The target is 5'-methylthioadenosine/S-adenosylhomocysteine nucleosidase, an enzyme from Vibrio cholerae serotype O1. The site combines a helical surface, where hydrophobic and charged side chains mingle, with neighboring loops and strands.

The target sequence is: MKIGIIGAMQQEVAILKDLIEDVQEVNQAGCTFYSGQIQGVDVVLLQSGIGKVSAALGTALLISQYAPDVVINTGSAGGFDASLNVGDVVISSEVRHHDADVTAFGYEIGQMAGQPAAFKADEKLMTVAEQALAQLPNTHAVRGLICTGDAFVCTAERQQFIRQHFPSVVAVEMEASAIAQTCHQFKVPFVVVRAISDVADKESPLSFEEFLPLAAKSSSAMVLKMVELLK

The starting design, a 66-residue minibinder, is: MDFTEEELEKLEEIYDELAEIMSDVREFFEKLIKERGDPEIKIIDQKIWSALLKPYANIWEILIKN

Predicted structure:
């Protein structure tokens, strides 16, 4: 089995990168690929860059050049579910764009033309994420809808728009729908496992800066345990 | 940095003790928030939780790298 792991920023991938044995680094198209083994499991870790274009580009290169059997998106997210604190985990059941609007042509809000409205995470990968969660003490997680847009969500107006149109949303971030849509088009199973750095309000830019390292540790702990379980 | 096996074993014990304290803190504030419903208590909970989570995550990182 070969596991593809995608994070946007250096801080989101650094811990997993440091655990890769026999690591080989390739830089291509602004993306960095780290291939090798974690605990004897073949992995390819992608640092894609921030946002949907970078994530889609990197994911397409990852799938085309390394042929992973599964893709796990790691990193940070802004919490929308009231039970989420900094360091808590979100596990995707499905992923949607919150900033796609092709409703002029009869698509629903958040649905990109010619695509499903939501991208379902793989059920087996979600089960592995739940098993990983059960082995990590003091890890609270919420499973549900993760919404993506090419904006850092921190205003009441944008938060209200997202809650109105995507009422089941548990978290927001900037890459997951691009990764999910790319995986969908390539028919590669995916799951998103991210940790909370902020709660998508006016304080979020400061909270993100302070807590990104902590969120990265929480999501990395989950992904590391999932790699063990997928052995 | 190379910790000895005995040092790592001790650090893991400290990690486990901290996990128990954090579990108690979370249980305490969950009960108090439910009983009172005061938004200021949730703010205090979040501040204490994030402060405890930092050393816990730092120790975890040491343990997985060794």
């Amino acid at each position: 089995m070969k596991i593809g792991i995608i994070g946007a920023m250096q801080q989101e991938v650094a811990i997993l990168k440091d655990l890769i044995e026999d690591v080989q680094e390739v830089n291509q198209a602004g993306c960095t690929f780290y291939s090798g083994q974690i605990q004897g499991v073949d992995v390819v870790l992608l640092q894609s860059g921030i946002g949907k274009v970078s994530a889609a580009l990197g994911t397409a290169l990852l799938i085309s050049q390394y042929a992973p059997d599964v893709v796990i998106n790691t990193g940070s997210a802004g919490g929308f579910d009231a039970s989420l604190n900094v360091g808590d985990v979100v596990i995707s059941s499905e992923v949607r764009h919150h900033d796609a609007d092709v409703t002029a042509f009869g698509y629903e809000i958040g649905q990109m033309a010619g695509q499903p409205a939501a991208f379902k995470a793989d059920e087996k990968l979600m089960t592995v994420a739940e098993q990983a969660l059960a082995q990590l003490p003091n890890t609270h997680a919420v499973r549900g809808l993760i919404c993506t847009g090419d904006a850092f969500v921190c205003t009441a107006e944008r938060q209200q728009f997202i809650r109105q149109h995507f009422p089941s949303v548990v978290a927001v971030e900037m890459e997951a729908s691009a990764i999910a849509q790319t995986c969908h088009q390539f028919k590669v199973p995916f799951v998103v496992v991210r940790a909370i750095s902020d709660v998508a309000d006016k304080e979020s830019p400061l909270s993100f800066e302070e807590f990104l390292p902590l969120a990265a540790k929480s999501s990395s702990a989950m992904v590391l345990k999932m790699v063990e379980l997928l052995k | 940095m190379d910790f000895t096996e005995e040092e790592l074993e001790k650090l893991e014990e400290i990690y486990d003790e901290l996990a128990e304290i954090m579990s108690d803190v979370r249980e305490f504030f969950e009960k108090l928030i439910k009983e009172r419903g005061d938004p200021e208590i949730k703010i205090i909970d979040q501040k204490i939780w994030s402060a405890l989570l930092k050393p816990y995550a730092n120790i975890w990182e040491i343990l997985i790298k060794n």

All structures and changes in binding described here are predictions, not measurements. The binder's first helix lies near target residues D88, N138 and H140, while its second runs from the target's N85 loop past F211, L214 and K217 to I15 and L224. Each round makes substitutions in the best design so far, the incumbent.

What happens with L53F+E61Q? In the binder's second helix, L53 rests on target L214, while E61 touches target I15 and forms a salt bridge with K217. Predicted affinity is lower, and the starting design stays. No reliable pose emerges, so crowding by the ring and loss of the charge are only possible explanations.

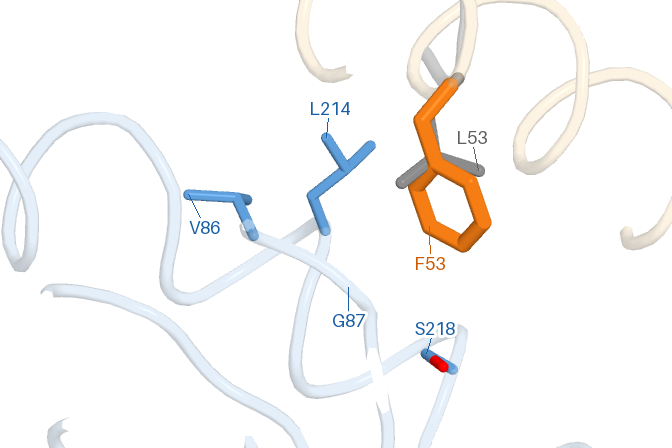
L53F is shown with target V86, G87, L214 and S218, with the old side chain gray, the new one orange and target residues blue. Each close-up shows one of several predicted models, with close polar atoms joined by dashes; only those that persist from model to model count as bonds in the text.

How does R26H+K54I fare? Binder R26, in the first helix, pairs with target D88 and leans on H140; binder K54, in the second, pairs with target E210 and touches F211 and L214. The substitutions are predicted to be tolerated, but are not kept. H26 makes no lasting contact and I54 retains only F211, suggesting that neither salt bridge is essential.

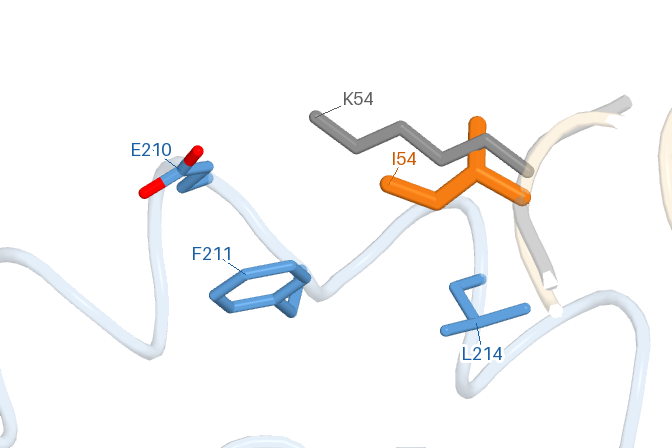
K54I is shown beside target E210, F211 and L214.

What does S23H do? The first-helix serine has a backbone hydrogen bond to target N138. Predicted affinity is about the same, so the incumbent stands. Histidine only grazes N138, and small gains and losses elsewhere may cancel out.

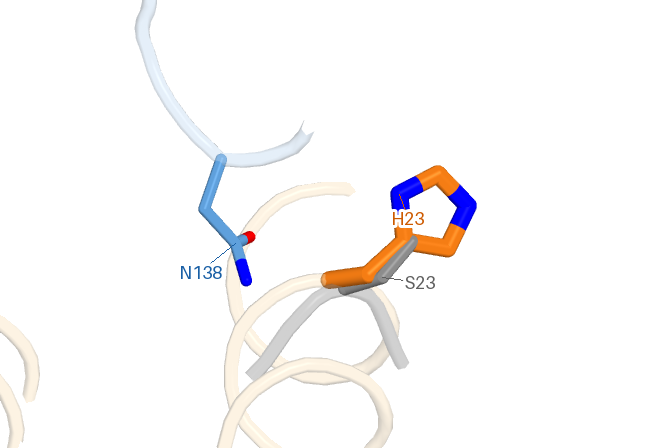
S23H is shown with target N138.

What about R26Y+N58E? Binder R26 again gives up its pairing with target D88, and N58, in the second helix, hydrogen-bonds to target K217. The predicted effect is strongly negative, and the pair is dropped. There is no dependable pose to explain why. Histidine was tolerated at 26, so losing arginine alone seems an insufficient reason.

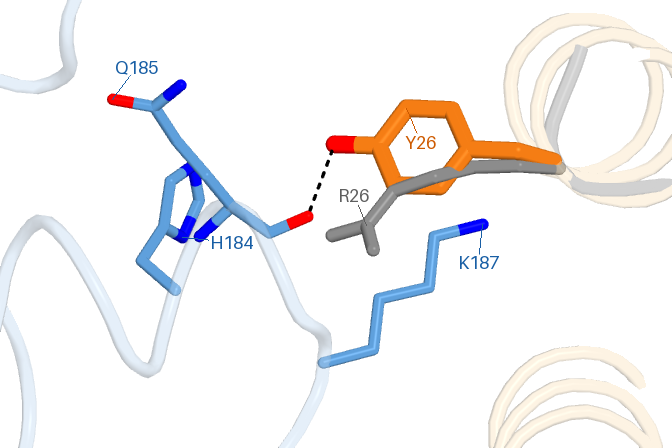
R26Y is shown with target H184, Q185 and K187, with the old binder laid onto the new pose.

Where does A19D+W60D lead? Binder A19 bonds through its backbone to target N138, while W60 spreads from the second helix over target I15, K217, S220 and A221. The pair is predicted to be tolerated, and the incumbent remains. D19 hardly reaches N138, but D60 forms a salt bridge with K217, which may help offset the lost tryptophan packing.

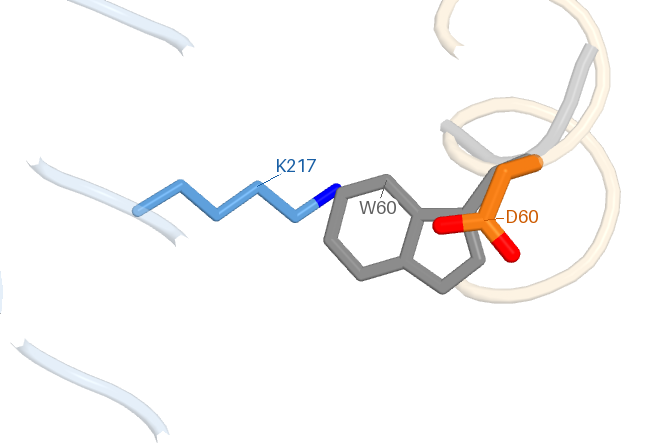
W60D is shown with target K217, with the old binder superimposed on the new pose.

Does Y56H make a difference? This second-helix tyrosine lies against target N138 and hydrogen-bonds to the backbone of P137. The predicted effect is neutral, and tyrosine stays. Histidine keeps the N138 packing without the hydrogen bond, which therefore seems to contribute little.

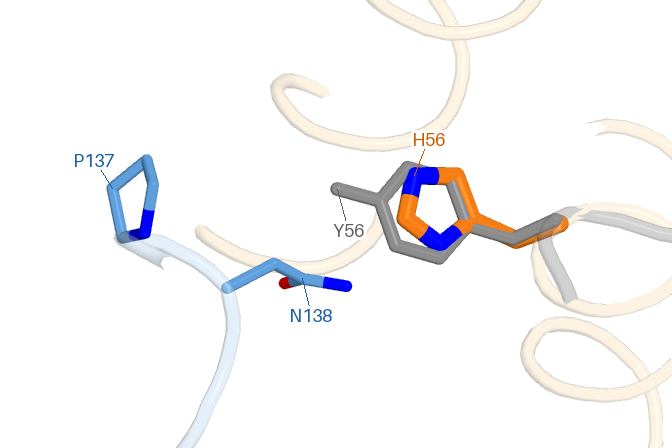
Y56H appears alongside target P137 and N138.

What comes of A57W+W60S? Binder A57 touches target K217, about a helical turn from W60 and its broad footprint. Predicted affinity is slightly lower, so neither substitution is kept. W57 meets target P213 and L214, and S60 hydrogen-bonds to K217, but these contacts apparently fall short of replacing those lost.

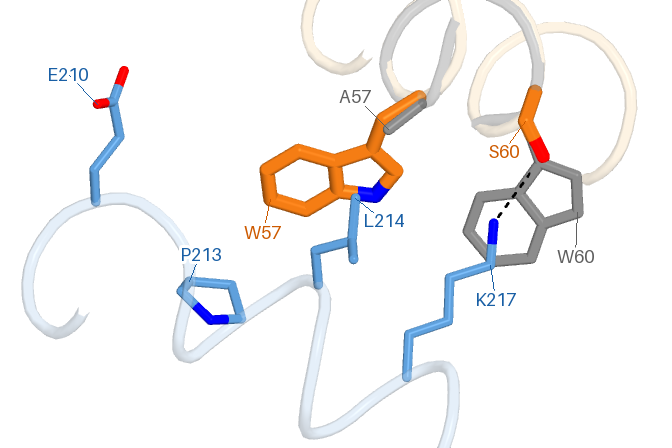
A57W+W60S is shown with target E210, P213, L214 and K217, with the old binder overlaid on the new pose.

How does the interface take K42F+N58Y? Both second-helix residues make hydrogen bonds, K42 to the backbone of target A82 and N58 to target K217. The pair is predicted to be very damaging and is discarded. Without a trustworthy pose, the cause is unclear. N58 was also replaced in the earlier large loss, which makes it a suspect.

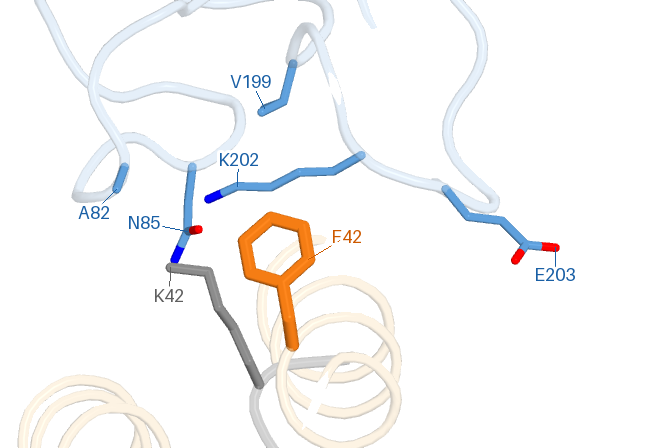
K42F is shown with target A82, N85, V199, K202 and E203.

And K42R+A57L? Binder K42 bonds to the target's A82 backbone, and A57 offers just a methyl group to target K217. Predicted affinity is higher, making this the new incumbent. R42 keeps the bond and adds packing on A82, while L57 reaches target L214, K217 and S218. Both plausibly fill space while preserving the original chemistry, though their contributions cannot be separated.

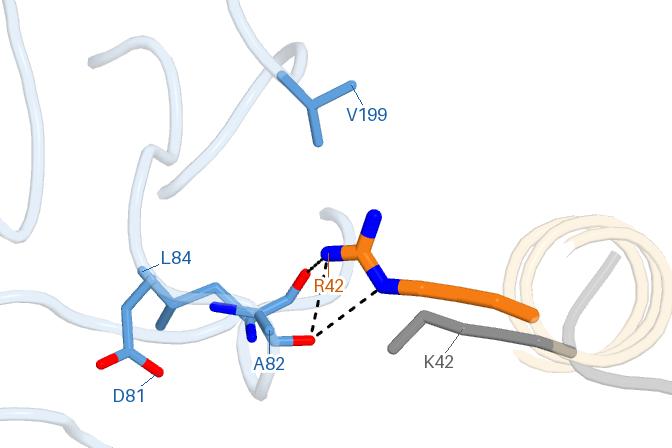
K42R appears with target D81, A82, L84 and V199.

What follows from A19G? The binder's alanine meets target N138 through a backbone hydrogen bond. The predicted effect is slightly positive, and glycine is carried forward. That bond needs no side chain and survives, while binder Y56 loses its bond to target P137. The contacts do not explain the gain.

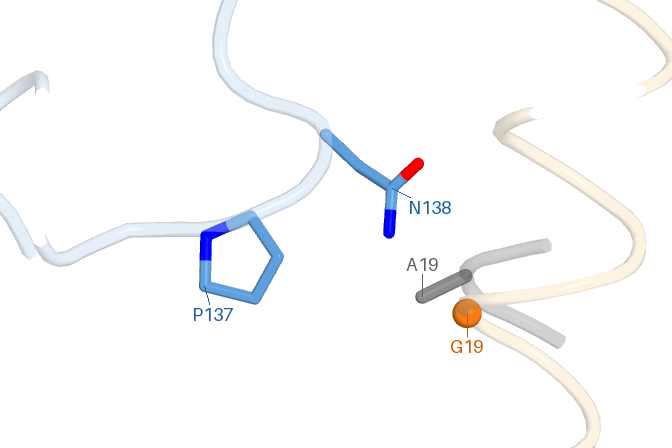
A19G is shown near target P137 and N138.

How does M22K compare? The first-helix methionine only brushes target N138. The substitution is predicted to be slightly advantageous and joins the incumbent. K22 hydrogen-bonds to the N138 backbone, and binder S23 also bonds to N138. A donor probably suits this polar loop better than methionine, although binder R42 now sits near the like-charged target K202.

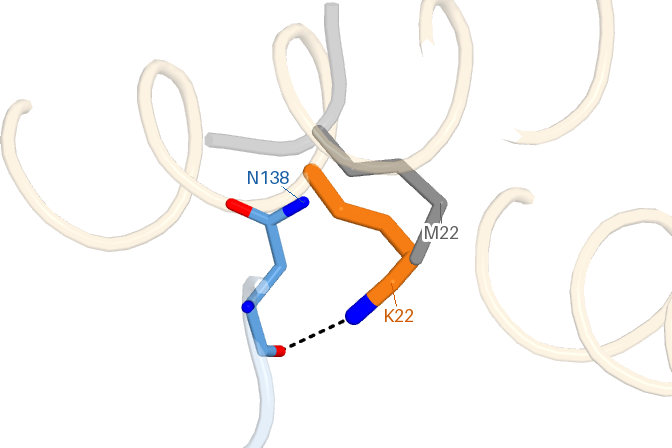
M22K is shown beside target N138.

What is the effect of S23N+I41L? Binder S23 hydrogen-bonds to target N138, whereas I41, in the second helix, has no persistent partner on the target. Predicted affinity is essentially unchanged, and the pair is set aside. L41 still makes no steady contact. N23 bonds to both N138 and the target's P137 backbone, a reminder that extra hydrogen bonds need not bring a benefit.

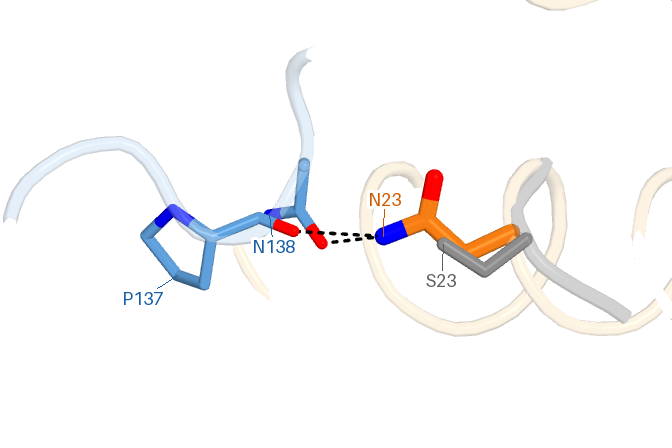
S23N is shown with target P137 and N138.

What if the pair is S23N+S50A? Alongside the serine bonded to target N138, this replaces binder S50, which faces target F211 from the second helix. The predicted effect is again neutral, leaving the incumbent in place. N23 bonds to and rests on N138, and A50 still touches F211, so the serine hydroxyl at 50 looks dispensable.

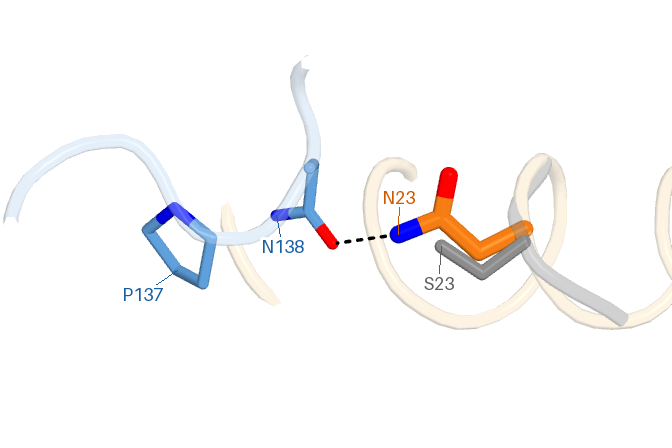
Target P137 and N138 are drawn beside S23N.

How does W60H+K65N play out? Binder W60 covers target I15, K217, S220 and A221, while K65, near the chain's end, now only skims target D18. Predicted affinity is far lower, and the pair is rejected. Neither new residue holds a contact, the binder shifts, and K22 and S23 lose their bonds to target N138. Histidine may supply neither tryptophan's surface nor the K217 interaction of aspartate or serine, though K65N could share the blame.

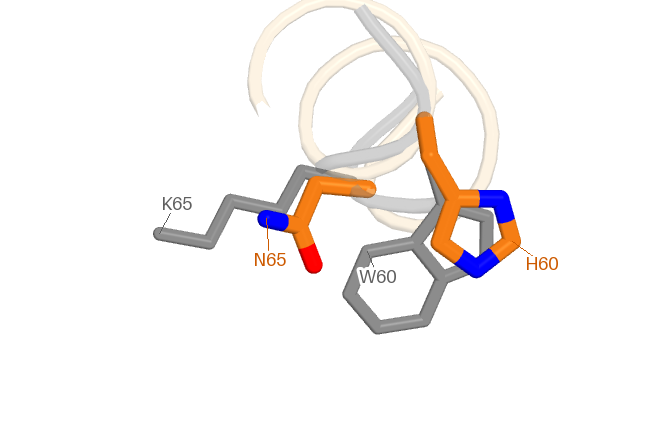
W60H+K65N is shown with the old binder laid onto the new pose and no target residue close enough to draw.

Does I64V matter? This isoleucine, late in the second helix, sits against target L224. The substitution is predicted to be tolerated, but is not adopted. Valine reaches L224 too, so the extra carbon appears unnecessary.

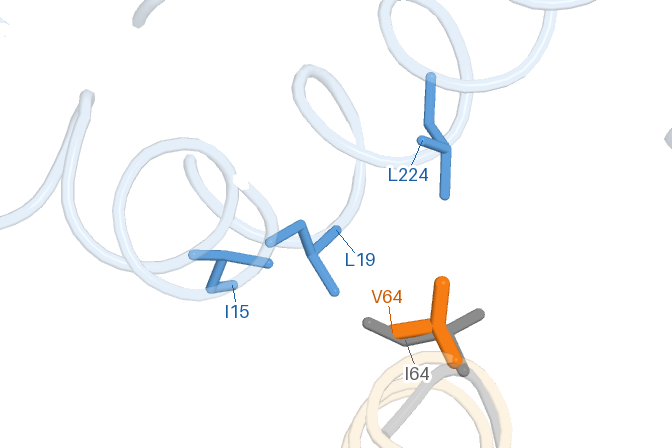
I64V is shown with target I15, L19 and L224.

What does S50V+I64V do? Binder S50 touches target F211, and I64 touches target L224. The predicted effect is slightly positive, and both valines enter the incumbent, each keeping the same partner. Since I64V alone was neutral, S50V is the likelier source of the gain, perhaps because a branched, nonpolar side chain covers the F211 ring better than serine or alanine.

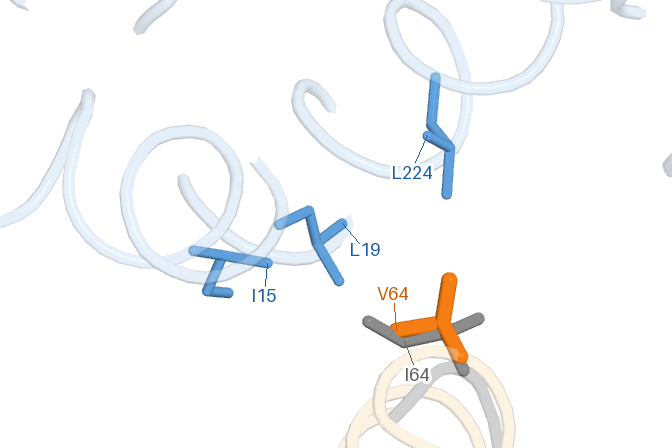
Target I15, L19 and L224 are drawn around I64V.

What happens with G19S? In the incumbent, the glycine makes only glancing contact with target N138. The substitution is predicted to be damaging, so glycine stays. Serine hydrogen-bonds to target P137 and N138, but binder K22 loses its N138 bond and R26 leaves target N85. That trade may be unfavorable; size alone is a doubtful explanation, since aspartate was tolerated here in an earlier pair.

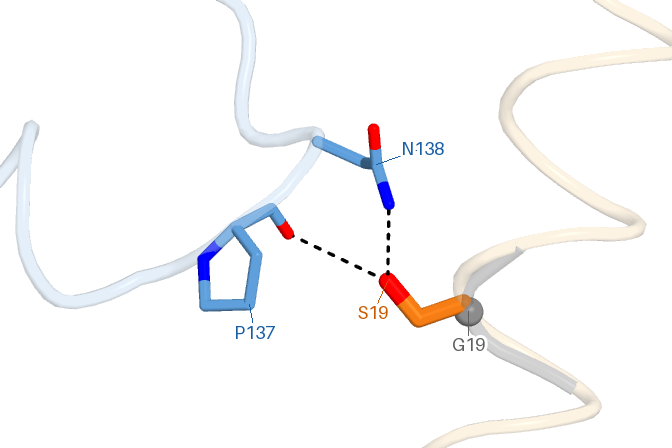
G19S appears next to target P137 and N138.

How about S23G+D45Y? Binder S23 bonds to target N138, while D45, in the second helix, has no stable contact with the target. Predicted affinity is slightly higher, and both substitutions are kept. G23 lets go of the target, but Y45 lies against target N85 and hydrogen-bonds to it. A ring bearing a hydroxyl plausibly suits that amide, although this round does not isolate its effect.

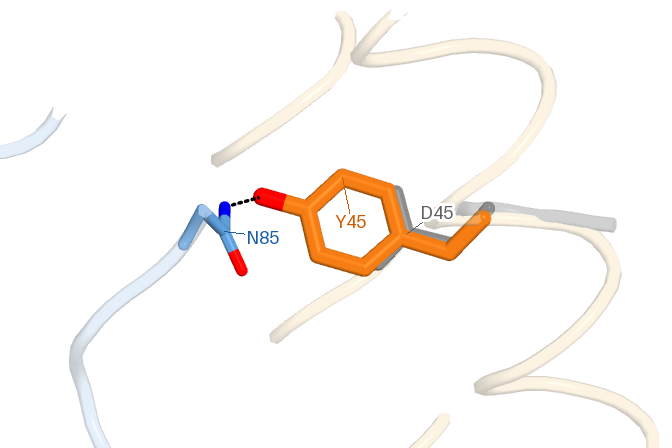
D45Y is shown with target N85.

Where does Q46H+Y56T leave the design? In the second helix, Q46 hydrogen-bonds to target N85, and Y56 now scarcely meets target N138. The predicted effect is negative, and the incumbent holds. H46 contacts target F211 instead, T56 rests on N138, and binder E61 loses its packing on target I15. Losing the N85 bond is a plausible cost, but either substitution could be responsible.

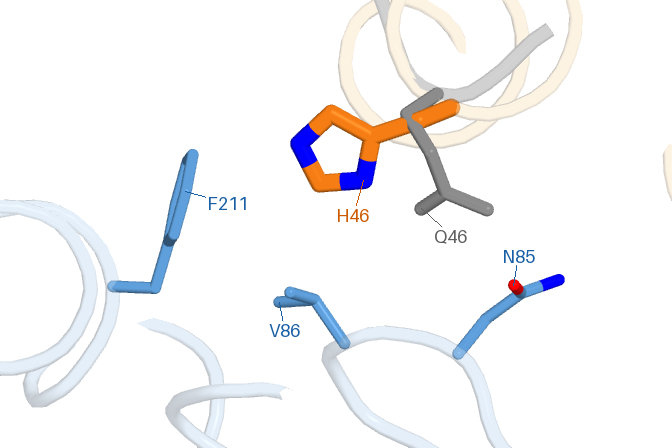
Q46H is shown with target N85, V86 and F211.

The best design overall carries A19G+M22K+S23G+K42R+D45Y+S50V+A57L+I64V. Its interface is modelled with confidence, and its mostly modest steps add up to a predicted affinity far higher than that of the starting design.

Its sequence is: MDFTEEELEKLEEIYDELGEIKGDVREFFEKLIKERGDPEIRIIYQKIWVALLKPYLNIWEILVKN

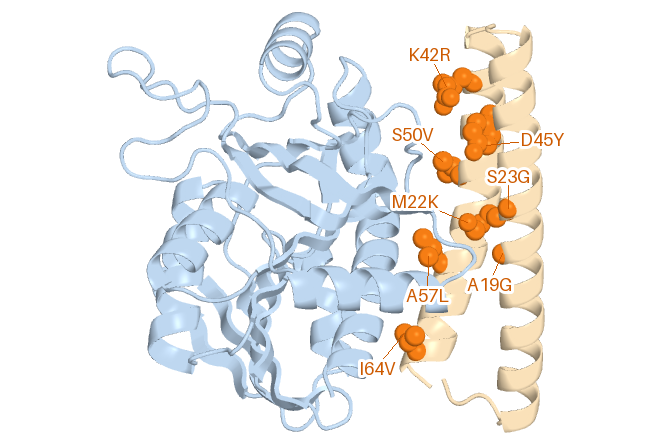
The whole final complex is shown with the target pale blue, the binder pale orange and side chains that differ from the start as orange spheres.

For this target, the predictions favor a helix with a nonpolar stripe: binder V50 on target F211, L53 on V86 and L214, L57 on L214 and K217, W60 across I15, K217, S220 and A221, and valine or isoleucine at 64 on L224. Beside that stripe, binder N58 and E61 give target K217 an amide and a negative partner, and binder K65 pairs with target D18.

At the loops, they favor side chains that can hydrogen-bond: binder Y45 and Q46 at target N85, W49 at the V86 backbone, and K22 at the N138 backbone, with glycine nearby at binder position 19. Position 23 is permissive, and the salt bridges of binder R26 and K54 appear negotiable.

The predictions discourage serine at 19 and, on the evidence of paired substitutions only, replacing N58 or Q46, placing tyrosine at 26 or phenylalanine at 42, enlarging L53 while neutralizing E61, or giving up W60 without a compensating contact. Overall, they favor fuller packing that preserves the polar contacts to target N85 and K217 over simply adding hydrogen bonds around N138.